# Designing a minibinder against a PIN domain nuclease

The target was a PIN domain nuclease from Burkholderiales.

Target sequence: MSERPLTDGAHRPPIAILDTNALLDWRVFKDPAATPVAEALAAGTLRWLASAAMETEWHHVWPRSAFARWQPDPALTTTVFDHAERVAEPPRGPLRCKDPDDQVFIDLALHVGATWLFTKDAALLKLAGRARRLTGLRVLSLQDWVARHGASLRPLDAPPTPLSPDRPPCTTPLPA

Starting binder: MRDLYETLERLMDSDDLTKGDAWFLYKRLRKYEDGRLKRPSDLTPSERARFNALVERYRRARQ

Computed backbone of the complex, before any changes:
């Protein structure tokens, strides 16, 4: 194997947490906004962490008649958590979600230091400002990510490229 | 018809259900099944407004 660029030995792919509606977008609705996550998981450039409660919820959700018109494919829906790292249920974290059904997603995201929590649920989206301030966690929809950033997930450890200074240092005037 | 569960099930079986409405209705059905939603007054005002709009839309589509 050719040498990979060495990182500081602690470098690892960023973590995403996926709400159940993001999994519906990915495996039932086939929304193209799920493509950056799907490609990053397949490439090993993203880690998806999930608890047993989240996996249990998924199996109760996707077969419901509400989603039948999208003709879910059981080969895809029953195996989606094969792409996840399964972890223990998180402890209750510092942010209260007004919808108790969604509490586990924000708790896990904060507990594991996730980079993204992908969701369309308003109760989770309302926490985005505080989550950003606490750990840098981004809480947003897959559709919003794609609209802002295109089809690629970027690591959060890359700072935004600053605009070039408008003024050069005052040490060298332009030549005539 | 005032049976909340029956109304939720009927709406979820609608042929013209959007992705967002499907998710909204499922979340309400889940709360009903868990005993956290027993009647429409348990919904927040915005949830109640969205639920009533769906009921009216489904009613018109059947006629």
């Amino acid at each position: 194997m050719s040498e990979r660029p060495l990182t500081d030995g602690a470098h690892r792919p960023p973590i995403a947490i996926l709400d159940t509606n993001a999994l519906l977008d990915w495996r039932v609705f086939k929304d193209p906004a799920a493509t950056p996550v799907a490609e990053a998981l397949a490439a090993g450039t993203l880690r998806w962490l999930a608890s047993a409660a989240m996996e249990t919820e998924w199996h109760h959700v996707w077969p419901r008649s509400a989603f039948a018109r999208w003709q879910p494919d059981p080969a895809l829906t029953t195996t989606v958590f094969d792409h996840a790292e399964r972890v223990a249920e998180p402890p209750r974290g510092p942010l209260r979600c007004k919808d108790p059904d969604d509490q586990v997603f924000i708790d896990l995201a904060l507990h594991v230091g996730a980079t993204w929590l992908f969701t369309k649920d308003a109760a989770l989206l309302k926490l985005a400002g505080r989550a950003r301030r606490l750990t840098g966690l981004r809480v947003l929809s897959l559709q919003d990510w794609v609209a802002r950033h295109g089809a690629s997930l970027r690591p959060l450890d890359a700072p935004p490229t600053p605009l070039s200074p408008d003024r050069p240092p005052c040490t060298t005037p332009l030549p005539a | 018809m005032r049976d909340l569960y029956e109304t939720l099930e009927r709406l979820m079986d609608s042929d013209d259900l959007t992705k967002g409405d499907a998710w909204f209705l499922y979340k309400r059905l889940r709360k009903y099944e868990d005993g956290r939603l027993k009647r429409p007054s348990d919904l927040t005002p915005s949830e109640r407004a969205r639920f009533n709009a769906l009921v009216e839309r489904y009613r018109r589509a059947r006629q």

Every structure and effect described here was predicted, and none comes from a binding experiment.

## The binder's loop and second helix

Let's begin with Leu17Met, which was predicted to leave binding about the same. This loop residue hydrogen-bonded to the target's Arg69 through its backbone, something methionine did equally well. The starting design remained the baseline, the best so far, on which each mutant was built.

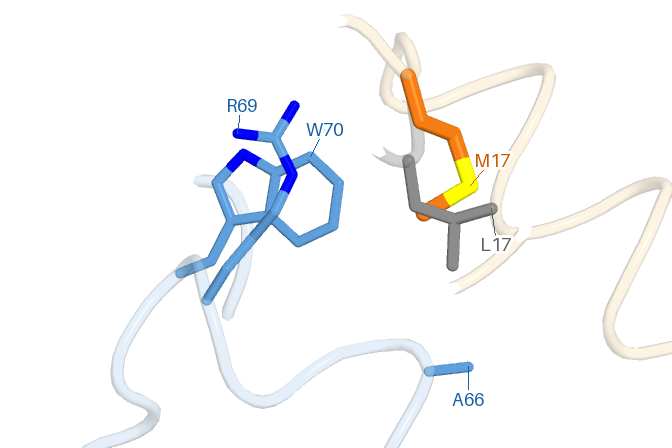
Leu17Met near the target's Ala66, Arg69 and Trp70, with the old side chain gray, the new one orange and target residues blue. The close-ups each come from a single predicted structure, whose polar contacts are dashed; some don't hold up in repeat predictions, and the text doesn't count them.

The mutant Lys19Val/Arg30Gly was expected to hurt badly, and could not be placed reliably on the target. In the second helix, Lys19 had rested against the target's Phe29 and Trp70 and paired with Asp31, while Arg30 had formed salt bridges to Glu57 and Asp101. Both substitutions removed positive charge, and glycine can loosen a helix, so either might have been responsible.

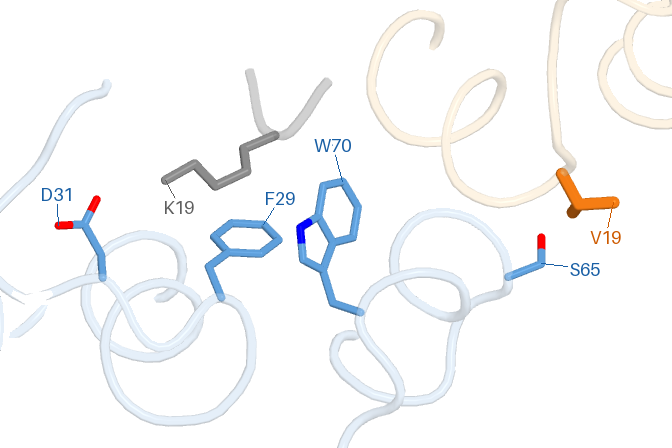
Lys19Val laid onto the earlier pose, with the target's Phe29, Asp31 and Trp70.

Asp15Glu/Arg36Phe was computed to be very unfavorable, leaving the binding geometry uncertain. Of these loop residues, Asp15 had made a backbone hydrogen bond to the target's Arg69, and Arg36 a salt bridge to Asp101. Phenylalanine cannot pair with a carboxylate, though its share of the damage was unknown.

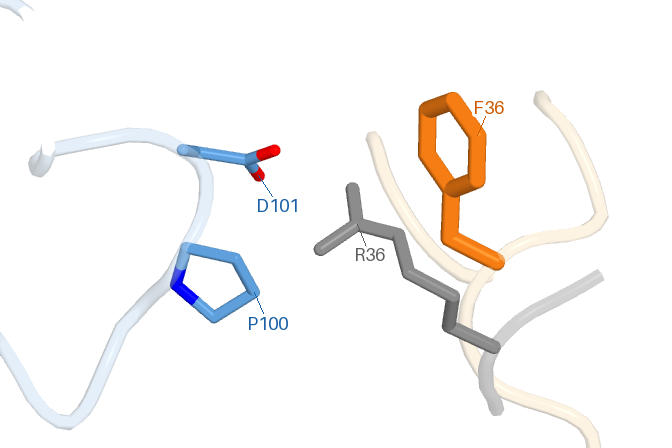
Arg36Phe beside the target's Pro100 and Asp101.

With Thr18Ile/Arg28Lys came a much weaker predicted binder and no trustworthy complex. Contacts explain little here: Thr18 had only grazed the target's Trp70, and Arg28 had no lasting partner. Perhaps threonine capped the start of the second helix, which isoleucine cannot do.

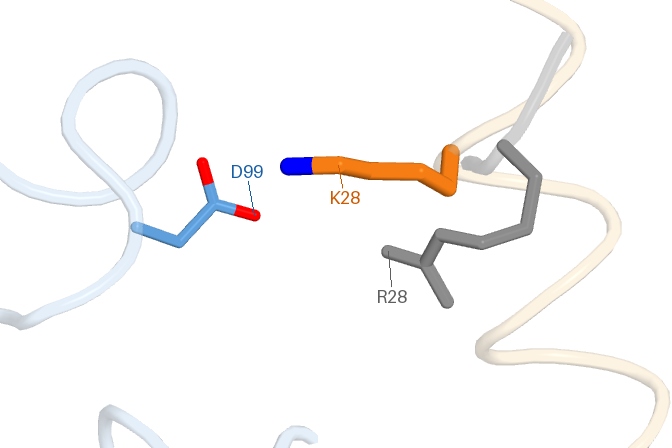
Arg28Lys and the target's Asp99.

Lys19Pro was predicted to strengthen binding greatly. Proline gave up the salt bridge to the target's Asp31 but still lay against Phe29 and Trp70. Elsewhere, the binder's Leu17 settled against Arg69, and its Asp34 no longer sat close to the like-charged Asp101. Why proline? It suits the first turn of a helix, and its compact ring plausibly fitted the aromatic surface. This mutant became the baseline.

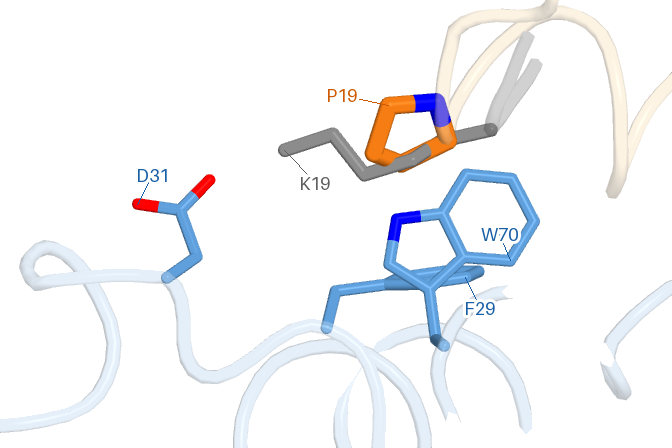
Lys19Pro with the target's Phe29, Asp31 and Trp70.

## The binder's helices and the target's acidic patch

Asp13Tyr/Lys31His was expected to hurt. In the first helix, position 13 traded a faint touch on the target's Arg69 for one on Ser65. In the second, Lys31's salt bridge to Asp99 became a hydrogen bond, probably a poorer match since histidine is mostly neutral. The binder's Met12 and Leu17 also lost contacts with Arg69, so we cannot single out a cause.

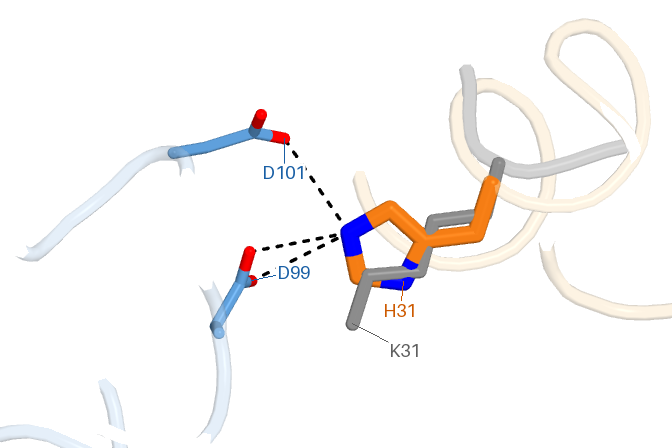
Lys31His near the target's Asp99 and Asp101.

For Met12Glu/Pro19Val, the computed effect was strongly unfavorable, with no dependable placement. Met12 had leaned on the target's Ala66 and made a backbone hydrogen bond to Arg69. Glutamate put a charge at that nonpolar contact, while valine removed the ring lying against Phe29 and Trp70. Either could have mattered.

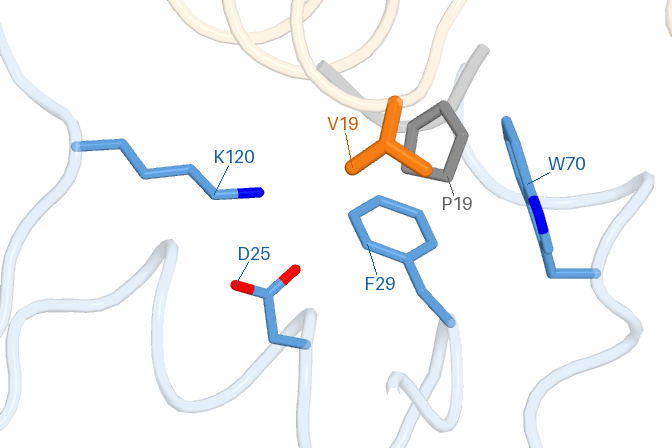
Pro19Val among the target's Asp25, Phe29, Trp70 and Lys120.

Lys27Gly was predicted to weaken binding. From the second helix, the lysine had reached into the target's cluster of Asp99, Asp102 and Asp121, whereas glycine held on to nothing. The binder's Lys31 gained a salt bridge to Asp101, but that apparently did not replace a positive charge seated within the cluster.

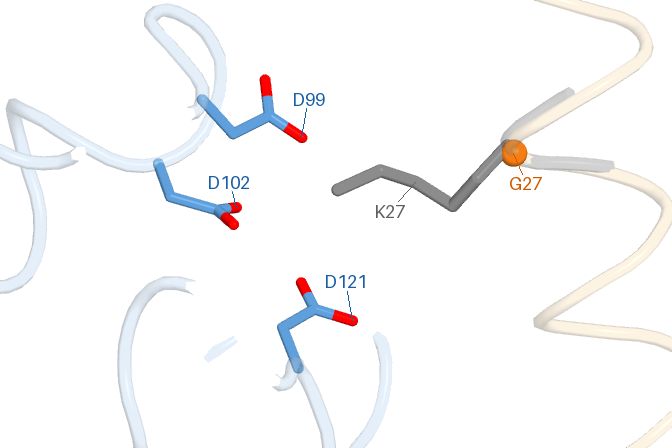
Lys27Gly facing the target's Asp99, Asp102 and Asp121.

## Around the target's Arg69 and Arg64

Now take Asp15Asn, expected to be a far weaker binder. Both residues merely brushed the target's Arg69, so the local contacts do not explain it. Farther off, the binder's Trp23 lost touch with Phe67, and its Arg30 with Asp101. The negative charge may have helped organize the loop or attract Arg69.

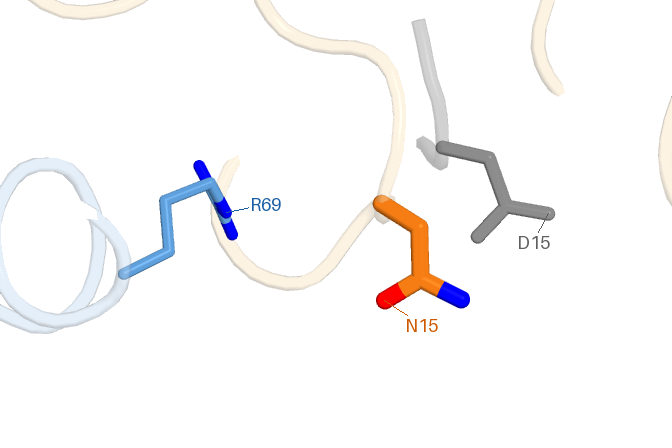
Asp15Asn beside the target's Arg69.

Asp16Gln/Leu17Tyr was computed to be unfavorable. Glutamine lost the aspartate's marginal contact with the target's Arg69. Leucine had nestled against Arg69 and Trp70, but tyrosine offered only a backbone hydrogen bond to Arg69, and the binder's Met12 lost its own. The loop may have sat less snugly.

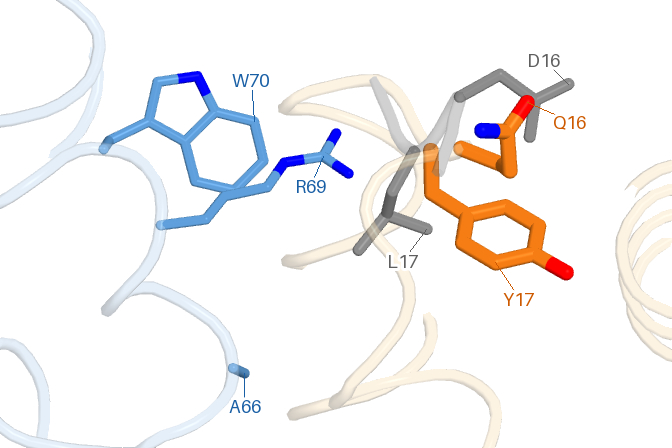
Asp16Gln/Leu17Tyr with the target's Ala66, Arg69 and Trp70.

What about Leu17Tyr alone? It was expected to hurt severely, more than the pair had. Yet tyrosine lay against the target's Ala66, Arg69 and Trp70, and hydrogen-bonded to Arg69 and the backbone of Ala66. Those contacts do not account for the result; possibly the bulky ring strained the loop.

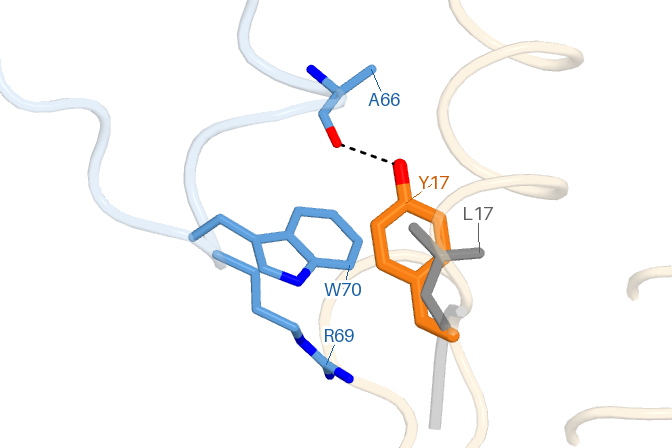
Leu17Tyr against the target's Ala66, Arg69 and Trp70.

Leu29Phe was predicted to weaken binding sharply. In the second helix, leucine had just skimmed the target's Arg64, and phenylalanine found no stable partner. The larger losses lay elsewhere: the binder's Leu17 came off Arg69, and its Lys31 and Arg36 lost their bridges to Asp99 and Asp101. That suggests the ring disturbed the binder's own packing.

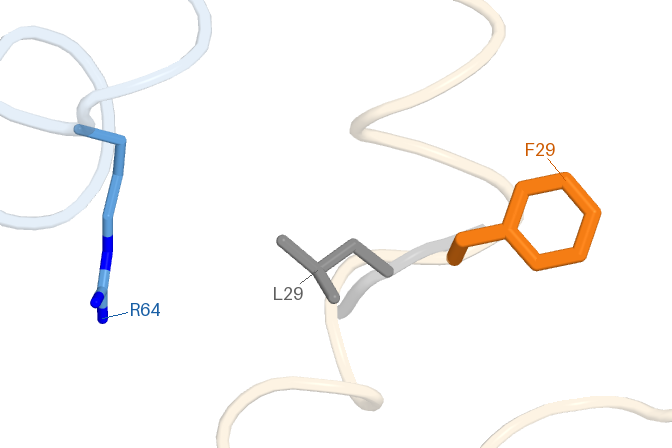
Leu29Phe near the target's Arg64.

A much weaker binder was expected from Leu17Phe/Lys31Arg. Phenylalanine still touched the target's Arg69 and Trp70, and arginine kept the salt bridge to Asp99, so the contacts give no explanation. The result echoed tyrosine at position 17, although arginine's part was never separated out.

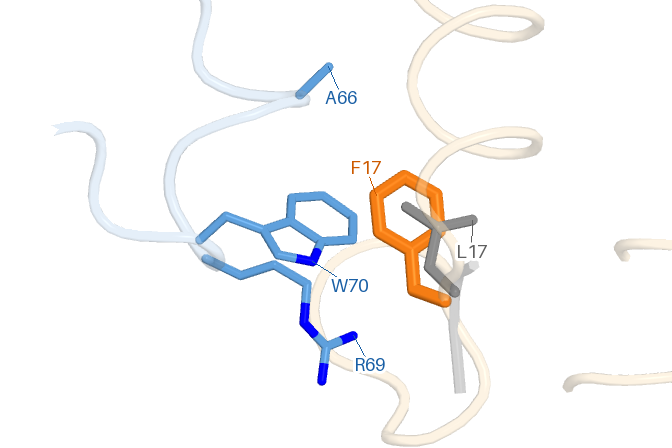
Leu17Phe with the target's Ala66, Arg69 and Trp70.

## Facing the target's Ala66 and its neighbors

Met12Glu/Glu33Thr was computed to be highly unfavorable, and its position on the target was unresolved. Again a charge replaced the methionine against the target's Ala66, while threonine could not maintain Glu33's salt bridge from the second helix to Arg64. Both are plausible costs.

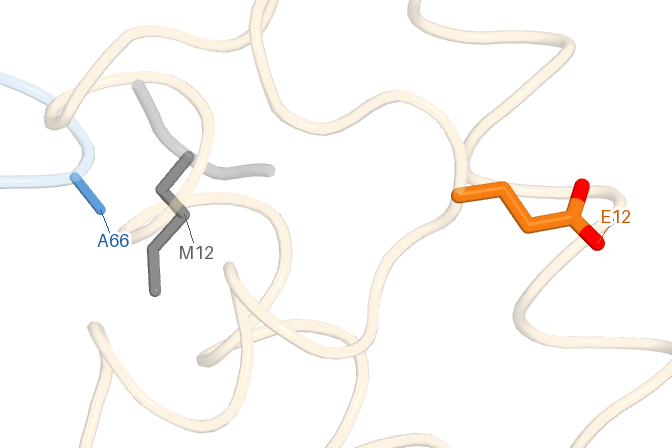
Met12Glu laid onto the earlier pose, beside the target's Ala66.

Pro19Phe was expected to hurt greatly, and gave no convincing complex. An aromatic ring might seem a natural partner for the target's Phe29 and Trp70, but it is larger than proline and does not restrain the backbone. Together with the valine mutants, this suggests that greasiness alone was not enough here.

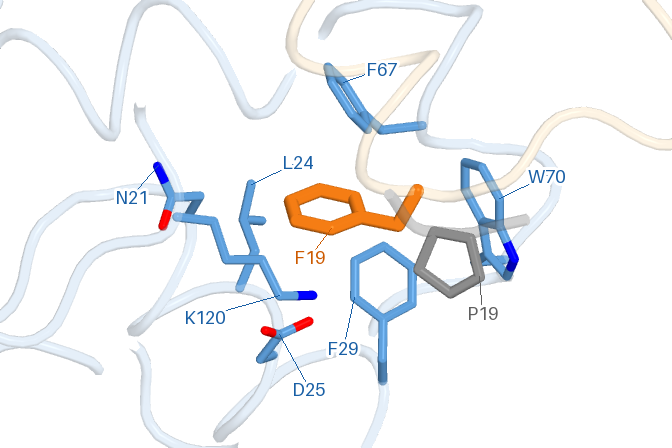
Pro19Phe among target residues including Leu24, Phe29, Phe67 and Trp70.

Glu33Asp, a trim of one carbon, was predicted to weaken binding considerably. The charge stayed but the salt bridge to the target's Arg64 vanished, presumably for lack of reach. The binder's Arg36 also let go of Asp101. At Arg69, the binder's Leu17 traded packing for a backbone hydrogen bond, and Met12 lost its bond.

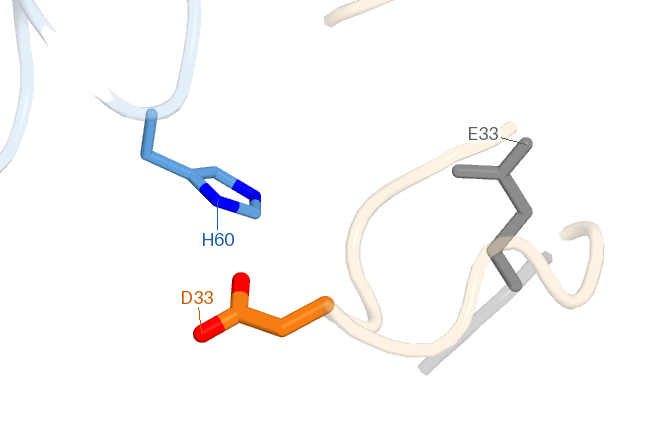
Glu33Asp near the target's His60, with the old binder laid onto the new pose.

Lengthening a loop acid, in Asp16Glu, was computed to be unfavorable. Either residue made only glancing contact with the target's Arg69, but the binder's Met12 lost its backbone hydrogen bond there. Aspartate may have held the loop in a better shape.

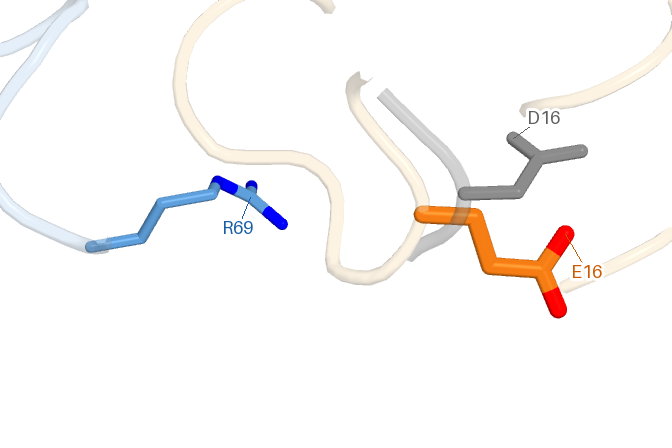
Asp16Glu beside the target's Arg69.

Met12Ile/Tyr26Asp was expected to help. Isoleucine preserved the contact with the target's Ala66 and the backbone bond to Arg69. In the second helix, aspartate gave up tyrosine's contact with Val61, stayed against Arg64, Ala66 and Phe67, and added a salt bridge to Arg64. The binder's Arg30 lost its bridges to Glu57 and Asp101 and moved against Val61 and the like-charged Arg64, while Trp23 left Phe67.

The new acid may have outweighed those losses, but neither substitution was tested alone. Both were carried forward.

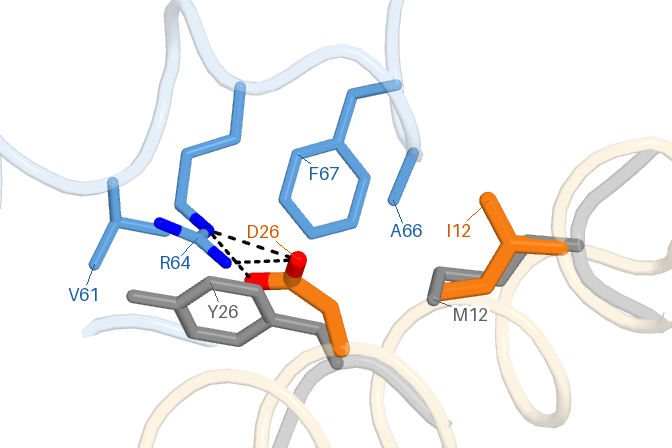
Met12Ile/Tyr26Asp with the target's Val61, Arg64, Ala66 and Phe67.

## What this target wants

The best design was therefore Met12Ile/Lys19Pro/Tyr26Asp, expected to be a far stronger binder than the start, with a confidently modelled interface.

Final binder: MRDLYETLERLIDSDDLTPGDAWFLDKRLRKYEDGRLKRPSDLTPSERARFNALVERYRRARQ

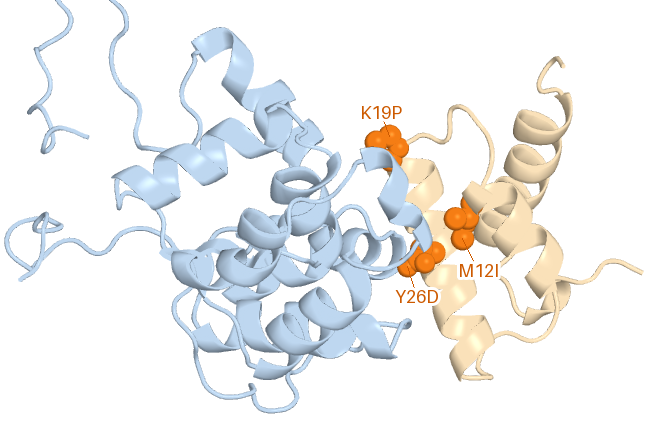
The final complex, with the target pale blue, the binder pale orange and side chains that differ from the start as orange spheres.

So what did the predictions favor? The binder's second helix carried most of the interface, with proline at position 19 against the target's Phe29 and Trp70. The binder's Ala22 sat against Phe67 and Trp70, and its Trp23 against Thr20, Asn21 and Leu24, with a hydrogen bond to Asp121; neither was varied.

The predictions also favored matched charges. The binder's Lys27, Lys31 and Arg36 met the target's aspartates, with the clearest evidence for Lys27. The target's Arg64 was served by a long acid at binder position 33 and, in the best design, an aspartate at 26.

Near the target's Ala66 and Arg69, the favored binder had a nonpolar residue at 12, aspartates at 15 and 16, and leucine at 17, where methionine had been tolerated in the starting design.

The predictions argued against aromatic rings at binder positions 17, 19 and 29, removing the charge at 15 or 27, and shortening the acid at 33. On this surface, side-chain shape and reach appeared to matter more than simply adding contacts.